# Substitutions in a minibinder against ketohydroxyglutarate aldolase

The binder covers a patch of β-strands and adjoining loops on ketohydroxyglutarate aldolase from Arthrobacter, where exposed hydrophobic side chains lie beside polar and acidic ones. All structures and binding changes described here are computational predictions, not experimental observations.

Target sequence: MQITVTVRHDYLSDTGRIAEQLTAGGMHVENVLSTLGMITGSLPDGQRAALAGIEGVESVDEDRQVVLPPPDSDVQ

Starting binder, 73 residues: SRPVDEAVEAMQTTFQMLQRGELLLSAFDVPGFRASMEGTIARLEPGSRPRQTLTTALDEFMFLIDEHAKRQQ

Modelled complex:
Amino acid sequence: MQITVTVRHDYLSDTGRIAEQLTAGGMHVENVLSTLGMITGSLPDGQRAALAGIEGVESVDEDRQVVLPPPDSDVQ
Amino acid sequence: SRPVDEAVEAMQTTFQMLQRGELLLSAFDVPGFRASMEGTIARLEPGSRPRQTLTTALDEFMFLIDEHAKRQQ
């Protein structure tokens, strides 16, 4: 499951620590974007909630495809 | 600086919305946003830390936008 972790604005200087804690929590960290405060990678299903408890994490979001089908064509 | 912090927060929020499907990439004016940020960067003091920070943050944001666009194909 591909995820992105957003670091709280007040914790941007701690992005490296947060990445280490995410790795310890089971995330396979692929990118650490420390100035923007976003960390990307993969996580086995069902473990997102534990990562959200790490101090300085604002959110853990699954990278969603556009899941809404386009409106049907003129036939619908 | 506070204006840079606000710009970084806006980039974070925008990308979260894209990931959550709250904003479609097709509805987001990427070139316009980039140009606006580059204009802001140009008004910051050359060699200053705020200018360096915003420049780096924008580069990171554009990386995320590009990766997101590839996943939407």

In the starting complex, binder helices 1 and 3 cover the target's hydrophobic L33, L36 and M38. Binder E60 hydrogen-bonds to the target backbone at T35 and L36, while binder R20 and R71 form salt bridges with target D61 and D63, respectively.

Each candidate is built from and compared with the reference, the best design so far, beginning with the starting binder. All substitutions are in the binder.

## 1. M17R+Q72L

Binding with M17R+Q72L is predicted to hold. Position 17, in helix 1, has no lasting target contact as either residue. In helix 3, L72 cannot make the glutamine's hydrogen bond to the backbone of target R64, while binder Q19 gains contact with target D63. The lost bond appears dispensable or compensated here, and the reference is unchanged.

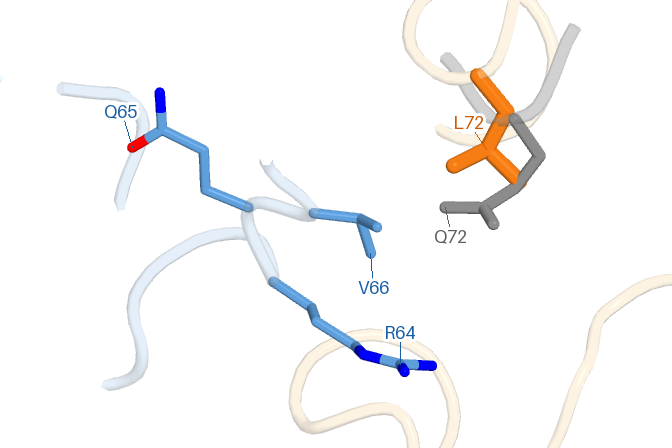
Q72L beside target R64, Q65 and V66, with the old side chain gray, the new one orange and target residues blue. Each close-up shows one of several predicted models, with close polar atoms joined by dashes; the description keeps to bonds found in a majority of the models.

## 2. V8M+L64Y

The V8M+L64Y variant is expected to bind more weakly than the reference. In helix 1, M8 reaches target T35 as well as L36, but in helix 3, Y64 loses the leucine's contacts with target L33 and M38. The binder shifts, breaking its Q16 hydrogen bond to target S59 and its R71 salt bridge. Added bulk at either site may be responsible, and neither substitution is kept.

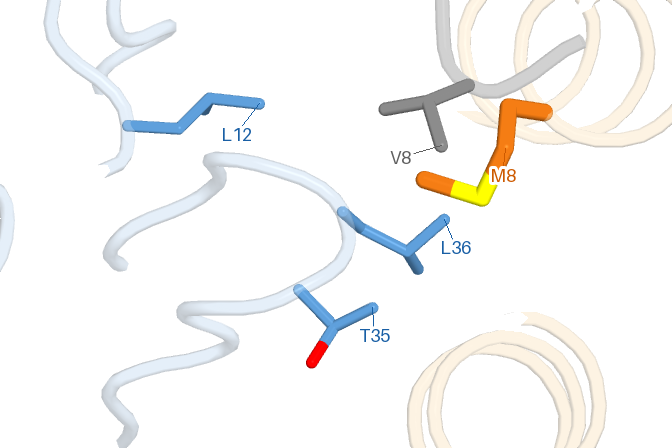
V8M with target L12, T35 and L36.

## 3. A57S+L64V

When A57S+L64V is introduced, the modelled complex is about as tight as before. Both sites lie in helix 3. S57 rests against target T35, which alanine only grazed, whereas the shorter V64 largely withdraws from target L33 and M38. The effects may be small or may cancel. The reference stands.

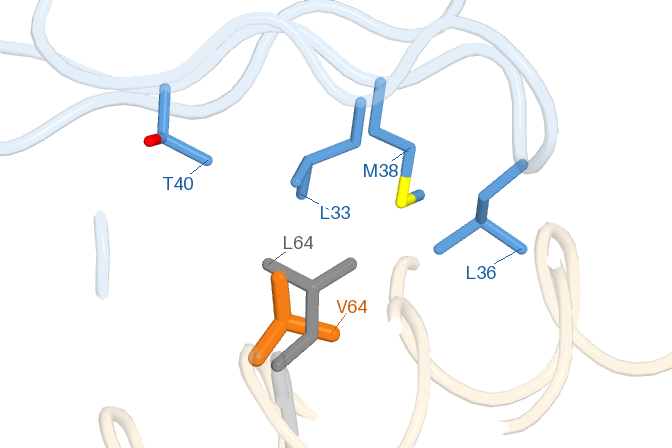
L64V with target L33, L36, M38 and T40.

## 4. V8I+G21L

V8I+G21L improves predicted binding. I8 keeps the valine's contact with target L36. In the loop after helix 1, where glycine made no stable contact, L21 lies against target R64, Q65 and V66. Binder Q72 also gains contact with Q65 and a hydrogen bond to the V66 backbone. Wider coverage of this target loop plausibly explains the gain, although the substitutions are not separated. This candidate becomes the reference.

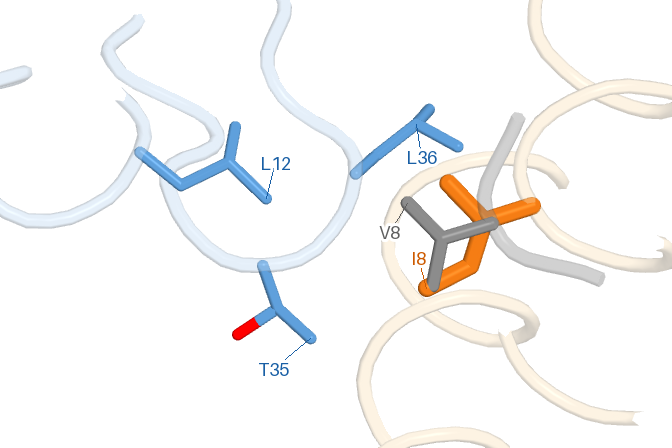
V8I with target L12, T35 and L36.

## 5. F15L+Q72L

As modelled, F15L+Q72L is a loss for binding. L15, in helix 1, still meets target M38 but offers less surface than phenylalanine. L72 gives up the hydrogen bonds to the target backbone at R64 and V66 and the contact with Q65. Q72 now does more than in the starting binder, so replacing it may cost more than in candidate 1. Neither substitution is retained.

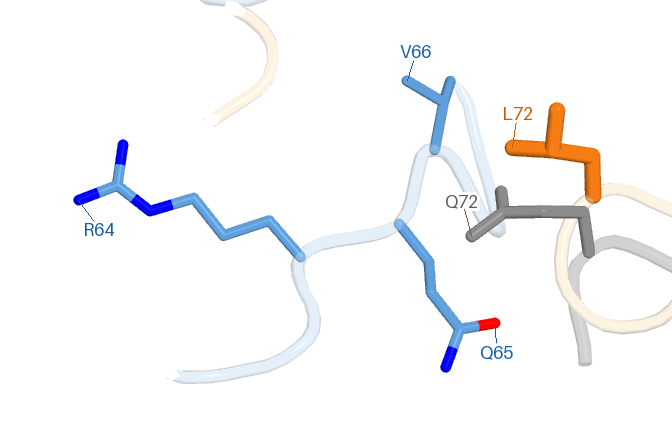
Q72L with target R64, Q65 and V66.

## 6. I8N+E60R

Predicted binding with I8N+E60R worsens sharply, and the reference stays. No reliable complex emerges, so only the old contacts can be interpreted. Asparagine puts a polar group where I8 met target L36. In helix 3, arginine replaces a carboxylate suited to accepting hydrogen bonds from the target backbone at T35 and L36. Either change could undermine the hold on that loop.

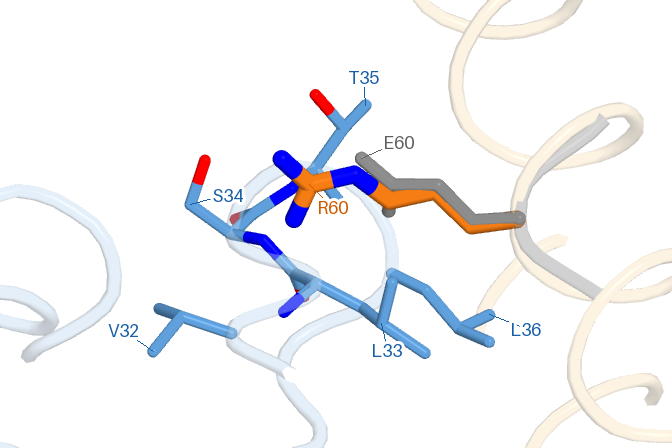
E60R, overlaid on the reference pose, with target L33, S34, T35 and L36.

## 7. Q16R+F63Y

The Q16R+F63Y variant is expected to bind on par with the reference. In helix 1, R16 keeps the hydrogen bond to target S59, touches T6 without bonding to it, and adds a salt bridge to D61. In helix 3, Y63 retains contact with target N31 and L33 and adds a hydrogen bond to N31. The new polar interactions may only repay the cost of displacing water. The pair is not carried forward.

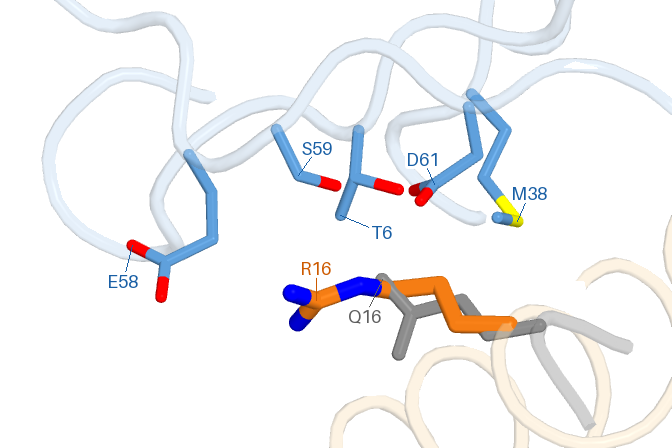
Q16R with target T6, M38, E58, S59 and D61.

## 8. Q12L+Q72Y

When Q12L+Q72Y is introduced, the computed complex is much weaker. L12, in helix 1, touches target L36 and M38 but lacks the glutamine's hydrogen bond to the L36 backbone. Y72 keeps the backbone bond to target R64 and loses that to V66. Binder I8, Q19 and L64 also lose contact with target L36, D63 and M38, respectively, suggesting that the missing bonds help seat the helices. The reference is retained.

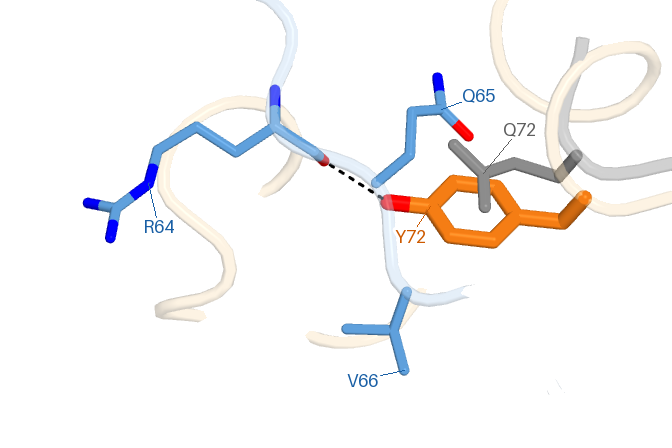
Q72Y with target R64, Q65 and V66.

## 9. L21G+P31A

L21G+P31A weakens predicted binding and is set aside. The restored glycine only brushes target Q65, where leucine spanned R64 to V66, and binder Q72 loses its bond to the R64 backbone. Position 31, in helix 2, has no persistent target contact in either form. This points to a contribution from L21, although P31A could affect the binder's fold.

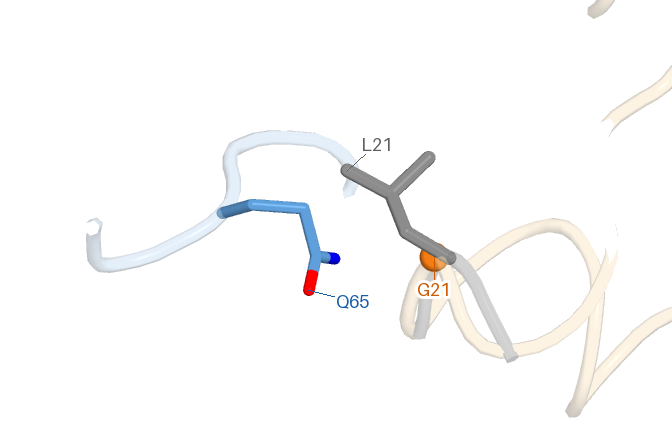
L21G near target Q65, with the reference binder overlaid on the new pose.

## 10. I8L+R71M

By prediction, I8L+R71M is a large loss for binding, and the binder cannot be placed with confidence. Methionine in helix 3 cannot reproduce the R71 salt bridge to target D63. Leucine remains hydrophobic but branches differently from I8 and may fit target L36 less well. Their shares of the loss are unresolved, and neither is kept.

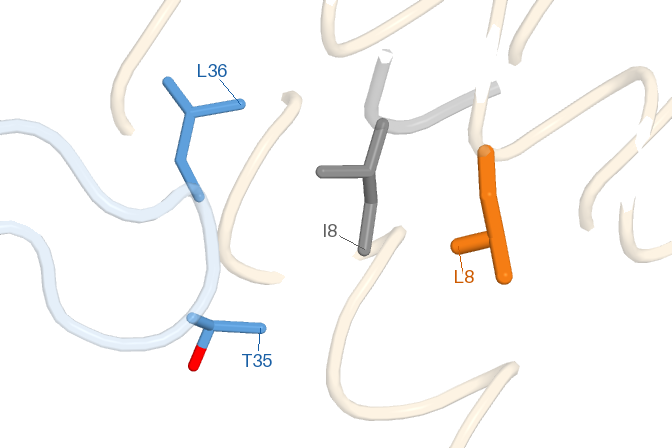
I8L, superimposed on the reference pose, with target T35 and L36.

## 11. E60K+F63V

Binding with E60K+F63V is predicted to worsen greatly, leaving the bound arrangement uncertain. Lysine cannot accept the hydrogen bonds that E60 receives from the target backbone, and valine has less reach than the F63 ring that covered target N31 and L33. Helix 3 probably loses both polar and hydrophobic support. The reference stands.

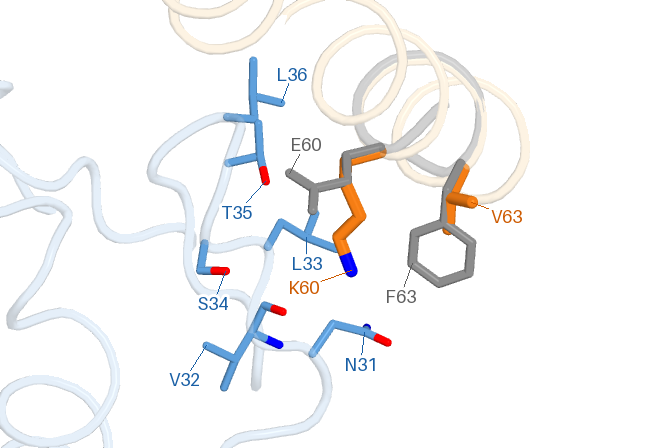
E60K+F63V, overlaid on the reference pose, with target N31 through L36.

## 12. E60I+F63L

The E60I+F63L variant is expected to bind far more weakly than the reference and is dropped. It yields no dependable structure of the complex. Both new side chains are hydrophobic, like target L33 and L36, but isoleucine cannot hydrogen-bond to the loop backbone. This suggests that losing the carboxylate may be costly even without reversing the charge.

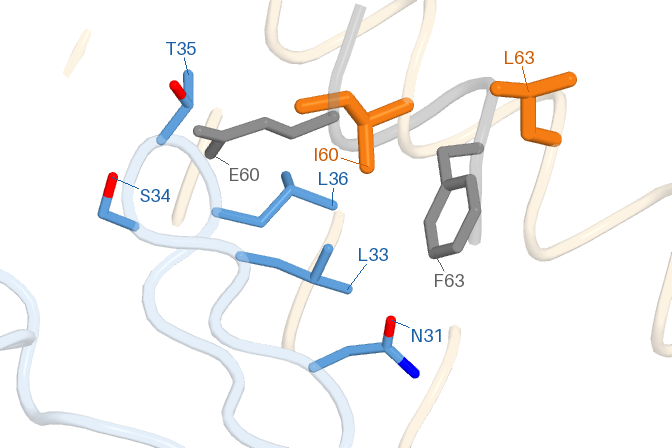
E60I+F63L with target N31, L33, S34, T35 and L36.

## 13. F15W+E60W

When F15W+E60W is introduced, the modelled complex is far weaker. W15 keeps contact with target M38 and adds a hydrogen bond to T4. W60 lies against target L33 and L36 without the glutamate's backbone bonds, while binder F63 and L64 lose contact with target L33 and M38, respectively. The large rings may prevent helix 3 from settling closely. Neither is adopted.

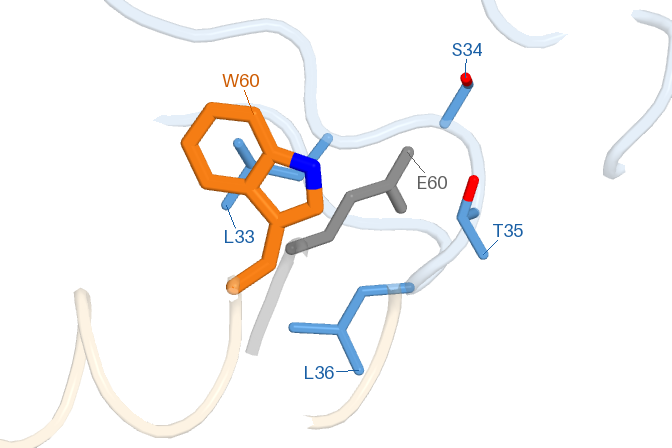
E60W with target L33, S34, T35 and L36.

## 14. R20E+E60V

R20E+E60V amounts to a large predicted loss for binding, with no trustworthy placement of the binder. In helix 1, E20 would put a negative charge near target D61, the arginine's former partner. Valine removes the side-chain hydrogen bonding of E60 to the target loop. Both changes are plausibly harmful, and the reference is unchanged.

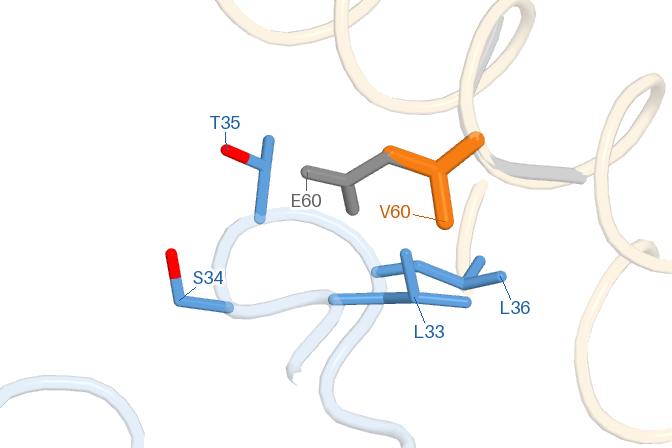
E60V, superimposed on the reference pose, with target L33, S34, T35 and L36.

## 15. M17R+Q19L

As modelled, M17R+Q19L is a gain for binding. R17, like methionine, makes no lasting target contact. In helix 1, L19 gives up hydrogen bonds to target T4 and R64, keeps contact with T4 and D63, and adds D61. Binder Q12 gains a bond to the target V7 backbone, and binder R20 and A57 settle against target D61 and T35, respectively.

Q19L is the likelier contributor, perhaps because leucine fits the nonpolar portions of these polar residues, but it is not tested alone. Both substitutions enter the reference.

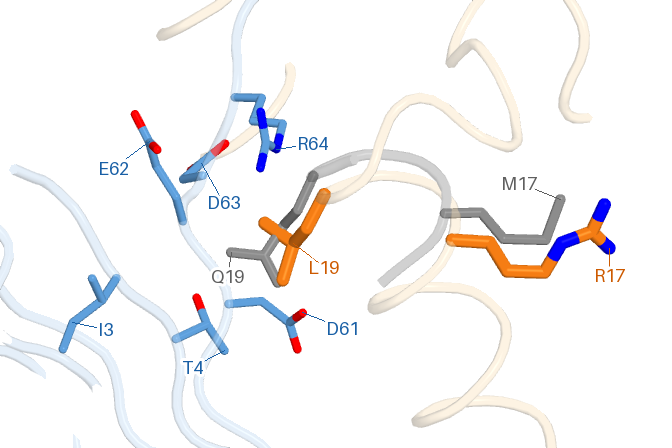
M17R+Q19L with target I3, T4 and D61 through R64.

## 16. F61N+L64Y

Predicted binding with F61N+L64Y worsens severely, and the pair is not kept. In helix 3, N61 still touches target L36, and Y64 meets target L33 and M38 while adding T40. Binder F15 loses contact with target T4. These modest changes do not explain so large a loss, although replacing phenylalanine with a small polar residue could loosen hydrophobic packing.

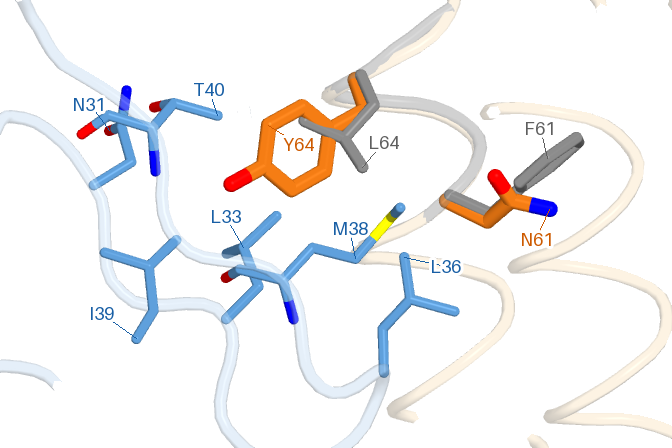
F61N+L64Y with target N31, L33, L36, M38, I39 and T40.

## What the target wants from a binder

The best design is candidate 15, which carries V8I+M17R+Q19L+G21L and is predicted to bind far better than the starting binder.

Final sequence: SRPVDEAIEAMQTTFQRLLRLELLLSAFDVPGFRASMEGTIARLEPGSRPRQTLTTALDEFMFLIDEHAKRQQ

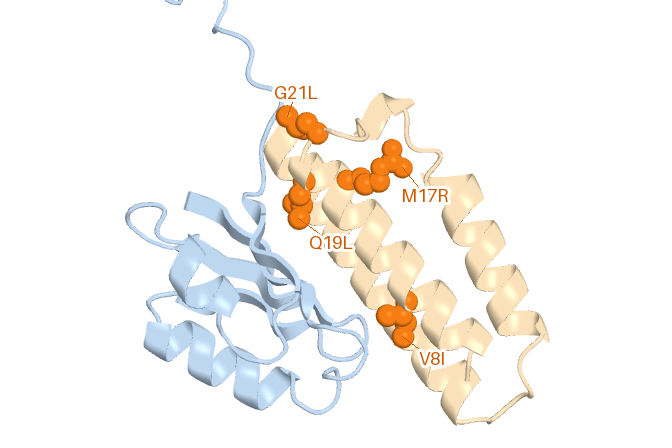
The whole final complex, with the target pale blue, the binder pale orange and side chains that differ from the start as orange spheres.

The predictions favor hydrophobic cover over target L33, L36 and M38, supplied by binder I8, M11, F15, F61, F63 and L64. They pair this with hydrogen bonds to the adjacent target backbone from binder Q12 and E60. Glutamate at position 60 is the most consistent preference: every replacement, whether basic, aliphatic or aromatic, accompanies a large predicted loss, though always alongside a second substitution.

Along target D61 to V66, the predictions favor leucines at binder positions 19 and 21, arginines at 20 and 71 facing the aspartates, and glutamine at 72 bonding to the backbone. A57S+L64V and Q16R+F63Y appear tolerated without benefit, so extra polar contacts alone do not ensure a predicted gain.

The predictions disfavor glycine at binder position 21, tyrosine at 64, asparagine at 8 or 61, leucine at 12, and removal of either salt bridge. Because these cautions come from paired substitutions, they indicate likely liabilities rather than separate effects.